# Fitting a minibinder to a luciferase domain-containing protein

The starting design is a 72-residue minibinder that rests its second and third helices against a luciferase domain-containing protein from Streptomycetaceae.

Target: MTSPKRSGHPPLVSTDLPVEQLTQSAPVPLQERLRLAFAGLPGVQLGPSFVCVPGTRAGHLAPTVAHGPLEAFLAGTEFGHLHPPYDGSVHLMLPGPVAGRVVADGWGEPAQPPGSVLVYGPRDDEEAETVRELVLASYRFACGDDVPAPEGAAAPDGGDAARIVSAM

Starting design: RRFRLTEEERAELEALIDNLSIDDAIRRIVRQNFERFQRYLESEDGDDDFTFEDVILYLEFNALFYLFFFDQ

This is the structural model for those sequences.
Amino acid sequence: MTSPKRSGHPPLVSTDLPVEQLTQSAPVPLQERLRLAFAGLPGVQLGPSFVCVPGTRAGHLAPTVAHGPLEAFLAGTEFGHLHPPYDGSVHLMLPGPVAGRVVADGWGEPAQPPGSVLVYGPRDDEEAETVRELVLASYRFACGDDVPAPEGAAAPDGGDAARIVSAM
Amino acid sequence: RRFRLTEEERAELEALIDNLSIDDAIRRIVRQNFERFQRYLESEDGDDDFTFEDVILYLEFNALFYLFFFDQ
């Protein structure tokens, strides 16, 4: 569905691997709200990431429901993960049109592998709801459900440089 | 020169996946991961220090992960 644009300037994100969100860190209660949203999704089990640093909480989808295309997974059935608490950002696989809208609306930046998004950690309850909706979109993608492209008001394009990021 | 599986090696790995003691859902995921790993190995970003034995270990780890992590 249509989401508002993220307000304010984007956070500072490191250029080295692994990529870290360095400013505008999500408050711990909001990070916990997202962790619970991940863990509560049917067929999801949180565990270590195959691709990211220790302390990452990765959403692994049970093989019996992981019917999404290869592009829906970071590795195995890991479709997304919460970075450690000192970072607070979320790495998600999303369908291309959805990922493009997320970046255009300022909610995140492109990440590795191509097609993934580093979603900035939420700063308040309304942002946390937006990020939760993105987690759900990624989950539906991983399950093999259709995820509608967002509709709504034209976003300014990414005329400000979208930074290339490698999230792990 | 990038690591590249011969057709014989590919067939051997596919037979290995077929013979794993896992259910069909896990086997499907292991095949999908094999496809992703092959794309990685053949890409500009691939590590040419991988050996055939490394690929075997990767596939076996993949299967064991799903067998134990969800079957608990």

Binder helix 2 runs past the target's Pro63 loop toward Leu70. Helix 3 lays aromatic side chains across the target's Gln45, Phe50 and His60. All structures and outcomes here come from a structure prediction model, and real binding may differ.

Each round mutates the current lead, the best binder so far, and is compared with it.

## The two contact helices

Round 1. What does alanine do in place of Phe69, which packs against the target's Gln45, Gly47 and His60 and hydrogen-bonds to Gln45 through its backbone?

Prediction: Binding is reduced, and the model cannot place the binder confidently. Alanine keeps the backbone, so the missing ring is the likely cause.

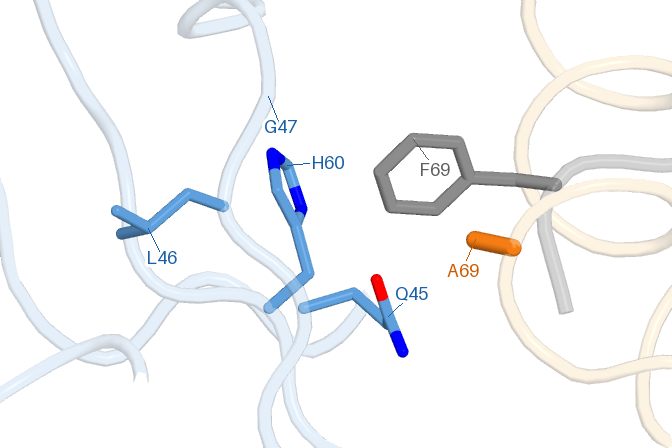
Alanine in place of Phe69 near target Gln45, Gly47 and His60, with the old side chain gray, the new one orange and target residues blue. Throughout, dashed lines are the polar contacts of just the one model drawn; the description keeps to bonds found in a majority of the models.

Round 2. How about valine in place of Ile29, which sits against the target's Pro63 and Thr77?

Prediction: Affinity is essentially unchanged, and isoleucine stays. Valine reaches both partners, suggesting the extra carbon matters little, although binder Asn33 loses its hydrogen bond to the target's Gly76.

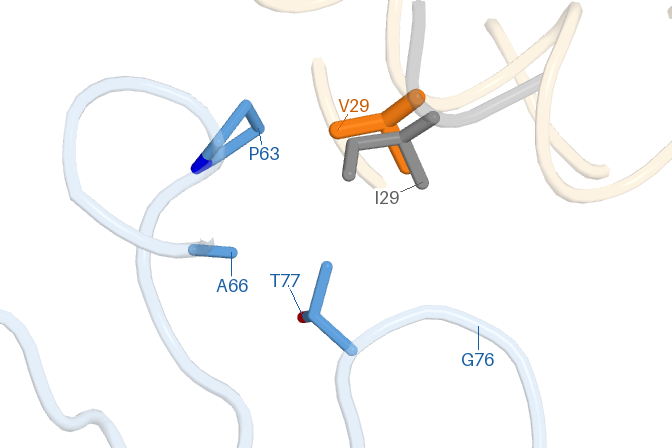
Valine in place of Ile29, near target Pro63, Gly76 and Thr77.

Round 3. Arg28 hydrogen-bonds to the target's His67 and to the backbone of its Pro63 and Ala66. What happens with leucine there?

Prediction: Affinity falls, and no reliable pose emerges. Exposed backbone carbonyls welcome hydrogen-bond donors, and leucine's side chain has none, which probably explains the loss.

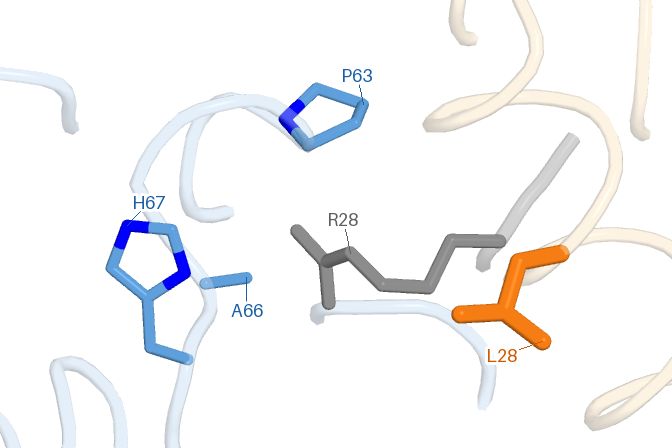
Leucine in place of Arg28, near target Pro63, Ala66 and His67.

Round 4. What follows from tryptophan in place of Phe70, whose ring lies against the target's Gln45, His60, Leu61, Ala62 and Pro63?

Prediction: The binder is less likely to bind, by the model, and its placement becomes uncertain. A site this well surrounded may lack room for a double ring.

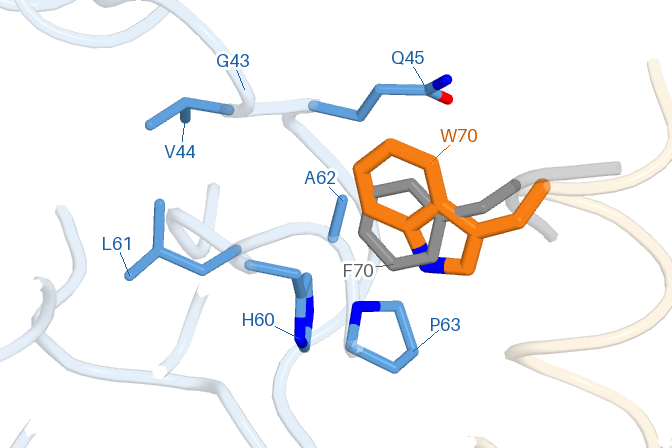
Tryptophan in place of Phe70, near target Gln45 and His60 through Pro63.

Round 5. Gln32 leans on the target's Leu70. How does valine fare in its place?

Prediction: The result is a loss, with no dependable pose. Valine is hydrophobic, but it is also short and a poor helix former, so it may supply neither the reach nor the shape of glutamine.

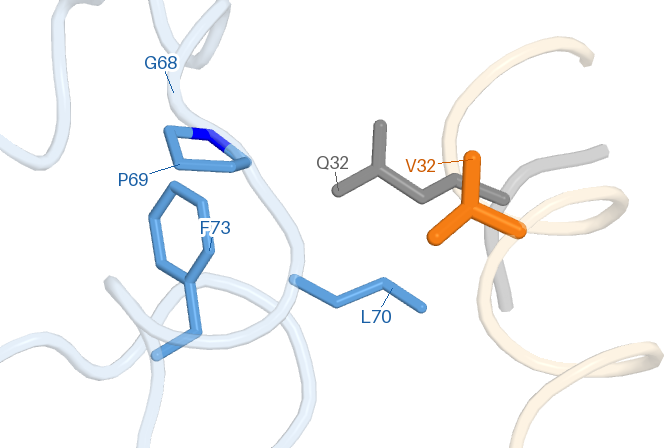
Valine in place of Gln32, near target Pro69, Leu70 and Phe73.

Round 6. What about glycine in place of Ala25, whose methyl group meets the target's Pro63 and Thr64?

Prediction: Affinity falls sharply, and the model finds no convincing arrangement. Glycine removes the methyl contact and loosens helices, and either effect could be responsible.

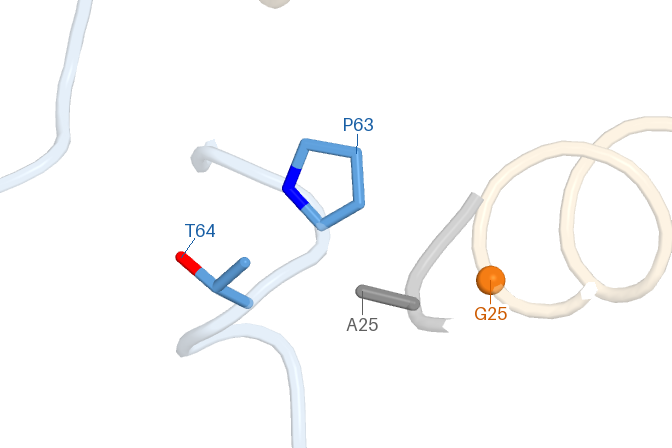
Glycine in place of Ala25, near target Pro63 and Thr64.

## The arginines and the aromatic patch

Round 7. What comes of tryptophan in place of both Ala25 and Arg36, with leucine in place of Phe69? On the target, Ala25 meets Pro63 and Thr64, Arg36 packs against Leu70 and Ala75 while bonding to Leu70's backbone, and Phe69 covers Gln45, Gly47 and His60.

Prediction: The loss is large, and the pose is unresolved. Crowding, a missing hydrogen bond and a missing ring are all plausible causes that this round cannot separate.

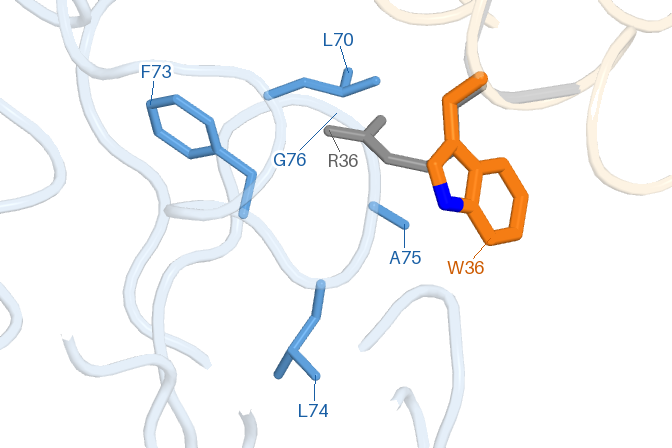
Tryptophan in place of Arg36, overlaid on the lead's pose near target Leu70, Phe73 and Ala75.

Round 8. What does valine do in place of Arg28, the hydrogen-bond partner of the target's Pro63, Ala66 and His67?

Prediction: Binding is greatly reduced, with no trustworthy placement. Like leucine, valine offers the loop no side-chain donor, and its weaker taste for helices may add to the cost.

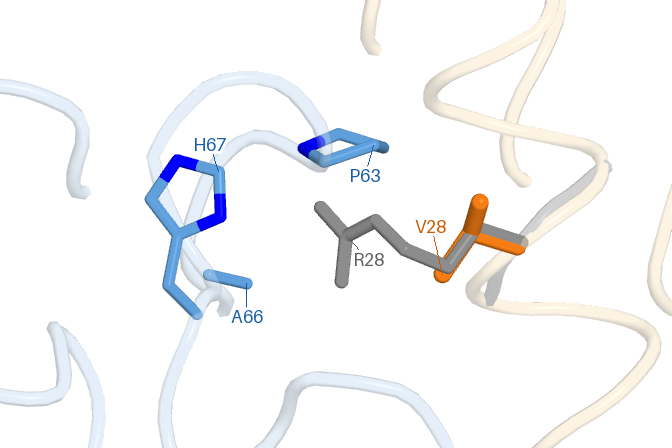
Valine in place of Arg28, overlaid on the lead's pose near target Pro63, Ala66 and His67.

Round 9. How does the design respond to glutamine in place of Glu35, tyrosine in place of Phe69 and histidine in place of Phe70? Glu35 touches the target's Leu70, while the phenylalanines share the surface around its Gln45 and His60.

Prediction: Affinity drops steeply, and the binder has no clear position. More polar rings may suit this patch poorly, but the mutation at 35 could also contribute.

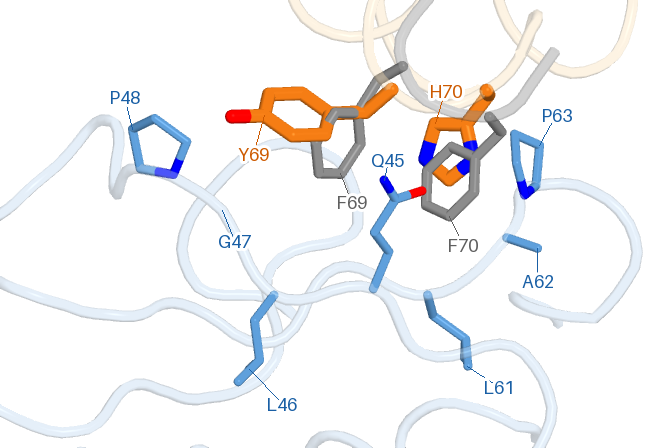
Tyrosine and histidine in place of Phe69 and Phe70, near target Gln45, Gly47 and Pro63.

Round 10. What about leucine in place of Arg28, histidine in place of Gln32 and phenylalanine in place of Arg36? The arginines bond to the target's backbone at Pro63, Ala66 and Leu70, and Gln32 rests on Leu70.

Prediction: Binding becomes far less likely, and the pose is again uncertain. Leucine at 28 is unfavorable alone, and removing the other arginine may compound that, though histidine's share is unknown.

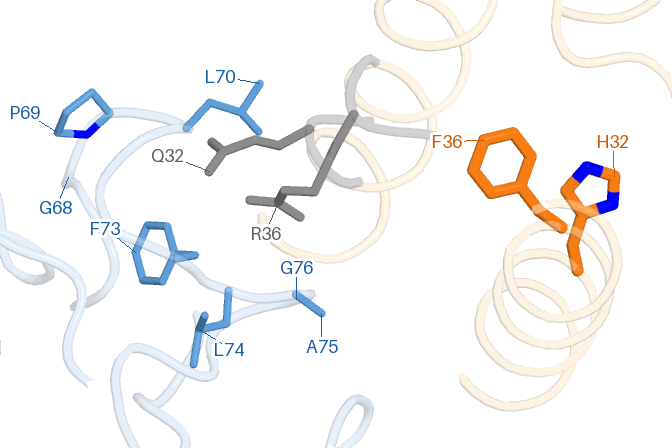
Histidine and phenylalanine in place of Gln32 and Arg36, overlaid on the lead's pose near target Leu70 and Phe73.

## Beside Gly76 and Phe50

Round 11. Asn33 hydrogen-bonds to the backbone of the target's Gly76. What changes with aspartate in its place?

Prediction: Binding is improved, and this becomes the current lead. Asp33 keeps the bond, and its charged carboxylate may be a better acceptor for a backbone NH. Binder Ile29, Arg36 and Tyr66 gain packing against the target's Gly76, Leu74 and Phe50, respectively. Arg28 gives up its bond to His67, which suggests that one is dispensable.

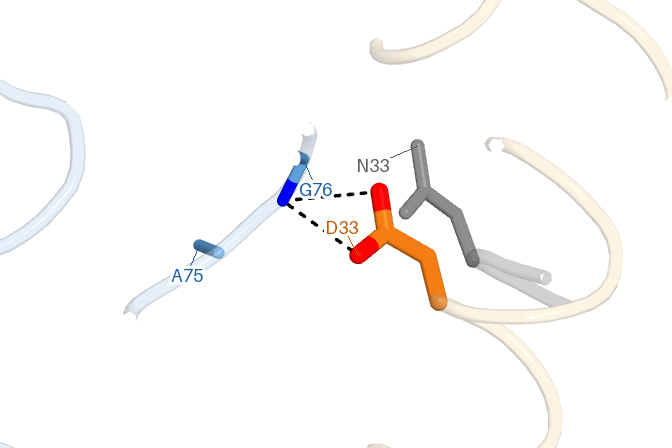
Aspartate in place of Asn33, near target Ala75 and Gly76.

Round 12. What does valine do in place of Asn62, which only grazes the target's Phe50?

Prediction: Affinity rises substantially, and Val62 joins Asp33 in the lead. Valine also just brushes Phe50, so direct contact does not explain the gain. Binder Tyr66 now packs against the target's His60 and adds a hydrogen bond to Thr77, while Arg39 rests on Leu70. A nonpolar neighbor may help seat helix 3's rings.

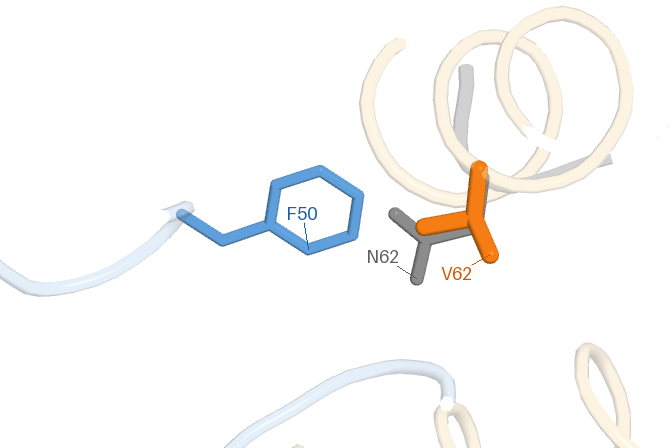
Valine in place of Asn62, near target Phe50.

## The flanks and the scaffold behind them

Round 13. What results from leucine in place of both Arg28 and Arg36, plus threonine in place of Phe69? Arg28 bonds to the target's backbone at Pro63 and Ala66. Arg36 now does so at Leu70 and Phe73, packing against both and Leu74, while Phe69 covers Gln45, Gly47 and His60.

Prediction: This is a large loss. Leu28 has no lasting contact, Leu36 keeps only the target's Leu70, and Thr69 only its Gln45. Binder Gln32 leaves Leu70, though Asp33 gains packing on Gly76. Losing backbone bonds and ring surface together is the likely cause, with no mutation singled out.

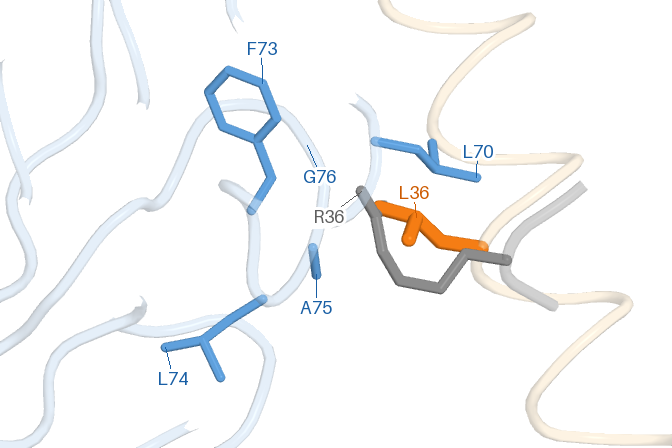
Leucine in place of Arg36, near target Leu70, Phe73 and Leu74.

Round 14. What about valine in place of Ile22, glutamate in place of Gln38 and alanine in place of Gly46? None of these binder residues is in steady contact with the target.

Prediction: There is a gain, and all three are carried forward. The new residues make no steady contact either, so the interface offers no explanation. A steadier binder fold is possible, but credit cannot be assigned.

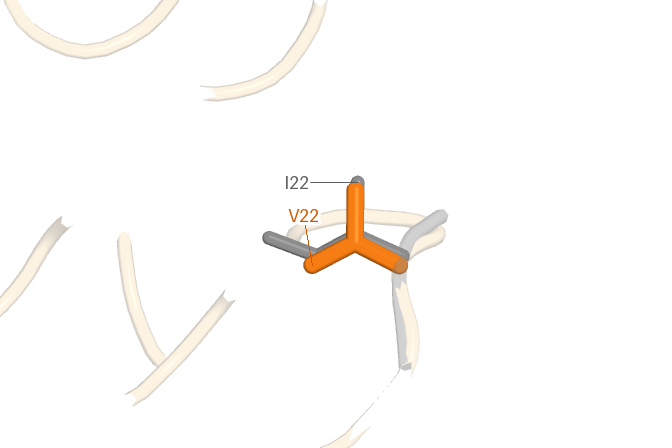
Valine in place of Ile22, with no target residue near enough to draw.

## Around Thr77

Round 15. Tyr66 packs against the target's Phe50, His60, Pro63, Gly76 and Thr77, and hydrogen-bonds to His60 and Thr77. What happens with leucine there?

Prediction: Affinity falls, so tyrosine stays. Leu66 reaches only Pro63 and Thr77, although binder Phe69 picks up the target's Leu46. The site seems to use both tyrosine's broad ring and its hydroxyl.

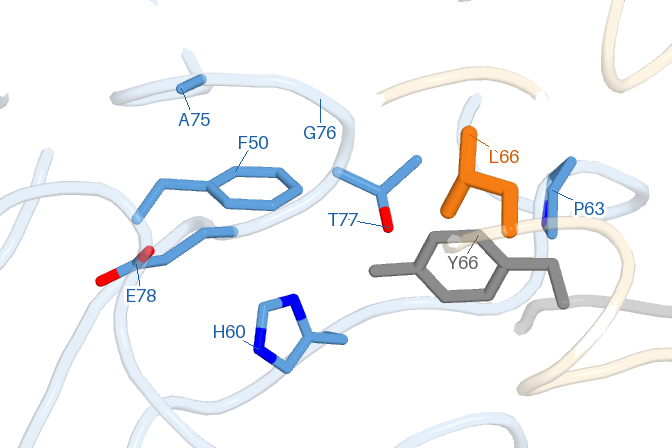
Leucine in place of Tyr66, near target Phe50, His60, Pro63 and Thr77.

Round 16. Ile29 now touches the target's Gly76 as well as Pro63 and Thr77. How does valine fare in this setting?

Prediction: Binding holds about level, and the lead keeps isoleucine. Valine preserves the same contacts, again suggesting that either branched side chain fits.

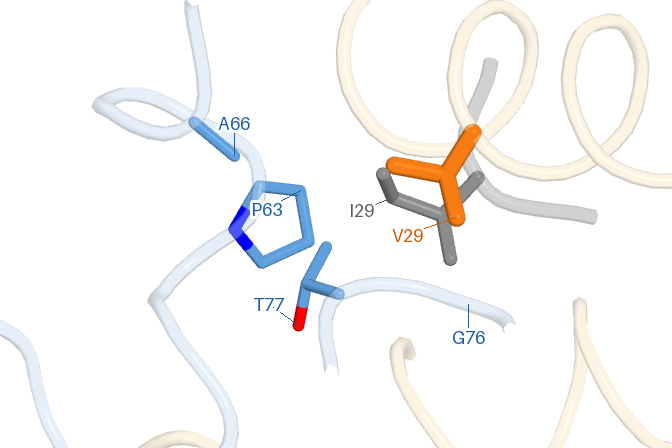
Valine in place of Ile29, near target Pro63, Gly76 and Thr77.

## What this target wants

The best design is the round 14 lead, carrying Val22, Asp33, Glu38, Ala46 and Val62. Its interface is modelled with confidence, and its predicted binding is far better than the starting design's.

Final design: RRFRLTEEERAELEALIDNLSVDDAIRRIVRQDFERFERYLESEDADDDFTFEDVILYLEFVALFYLFFFDQ

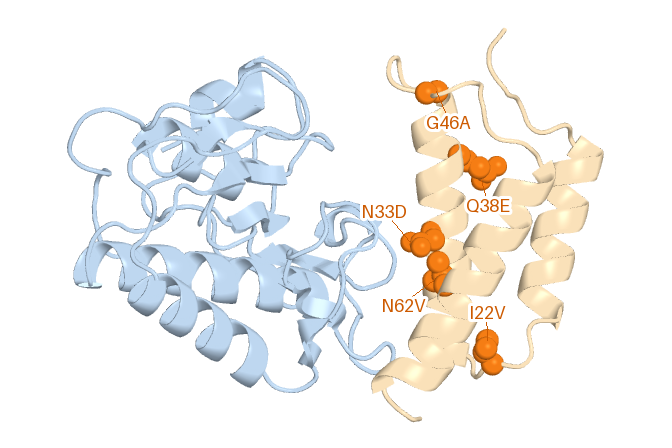
The final complex, with the target pale blue, the binder pale orange and side chains that differ from the start as orange spheres.

On binder helix 3, the predictions favor phenylalanines at 69 and 70 over the target's Gln45 and His60, tyrosine at 66 bridging His60 and Thr77, and valine over asparagine at 62.

On helix 2, they favor alanine at 25 and isoleucine or valine at 29 against the target's Pro63, and glutamine at 32 beside its Leu70. They also favor side chains that bond to the target's loop backbone: arginine at 28, aspartate at 33 and probably arginine at 36, which is only ever mutated alongside other residues.

The predictions argue against glycine at binder position 25, aliphatic replacements at 28, valine at 32, leucine at 66, stripping the ring from 69 and enlarging the one at 70.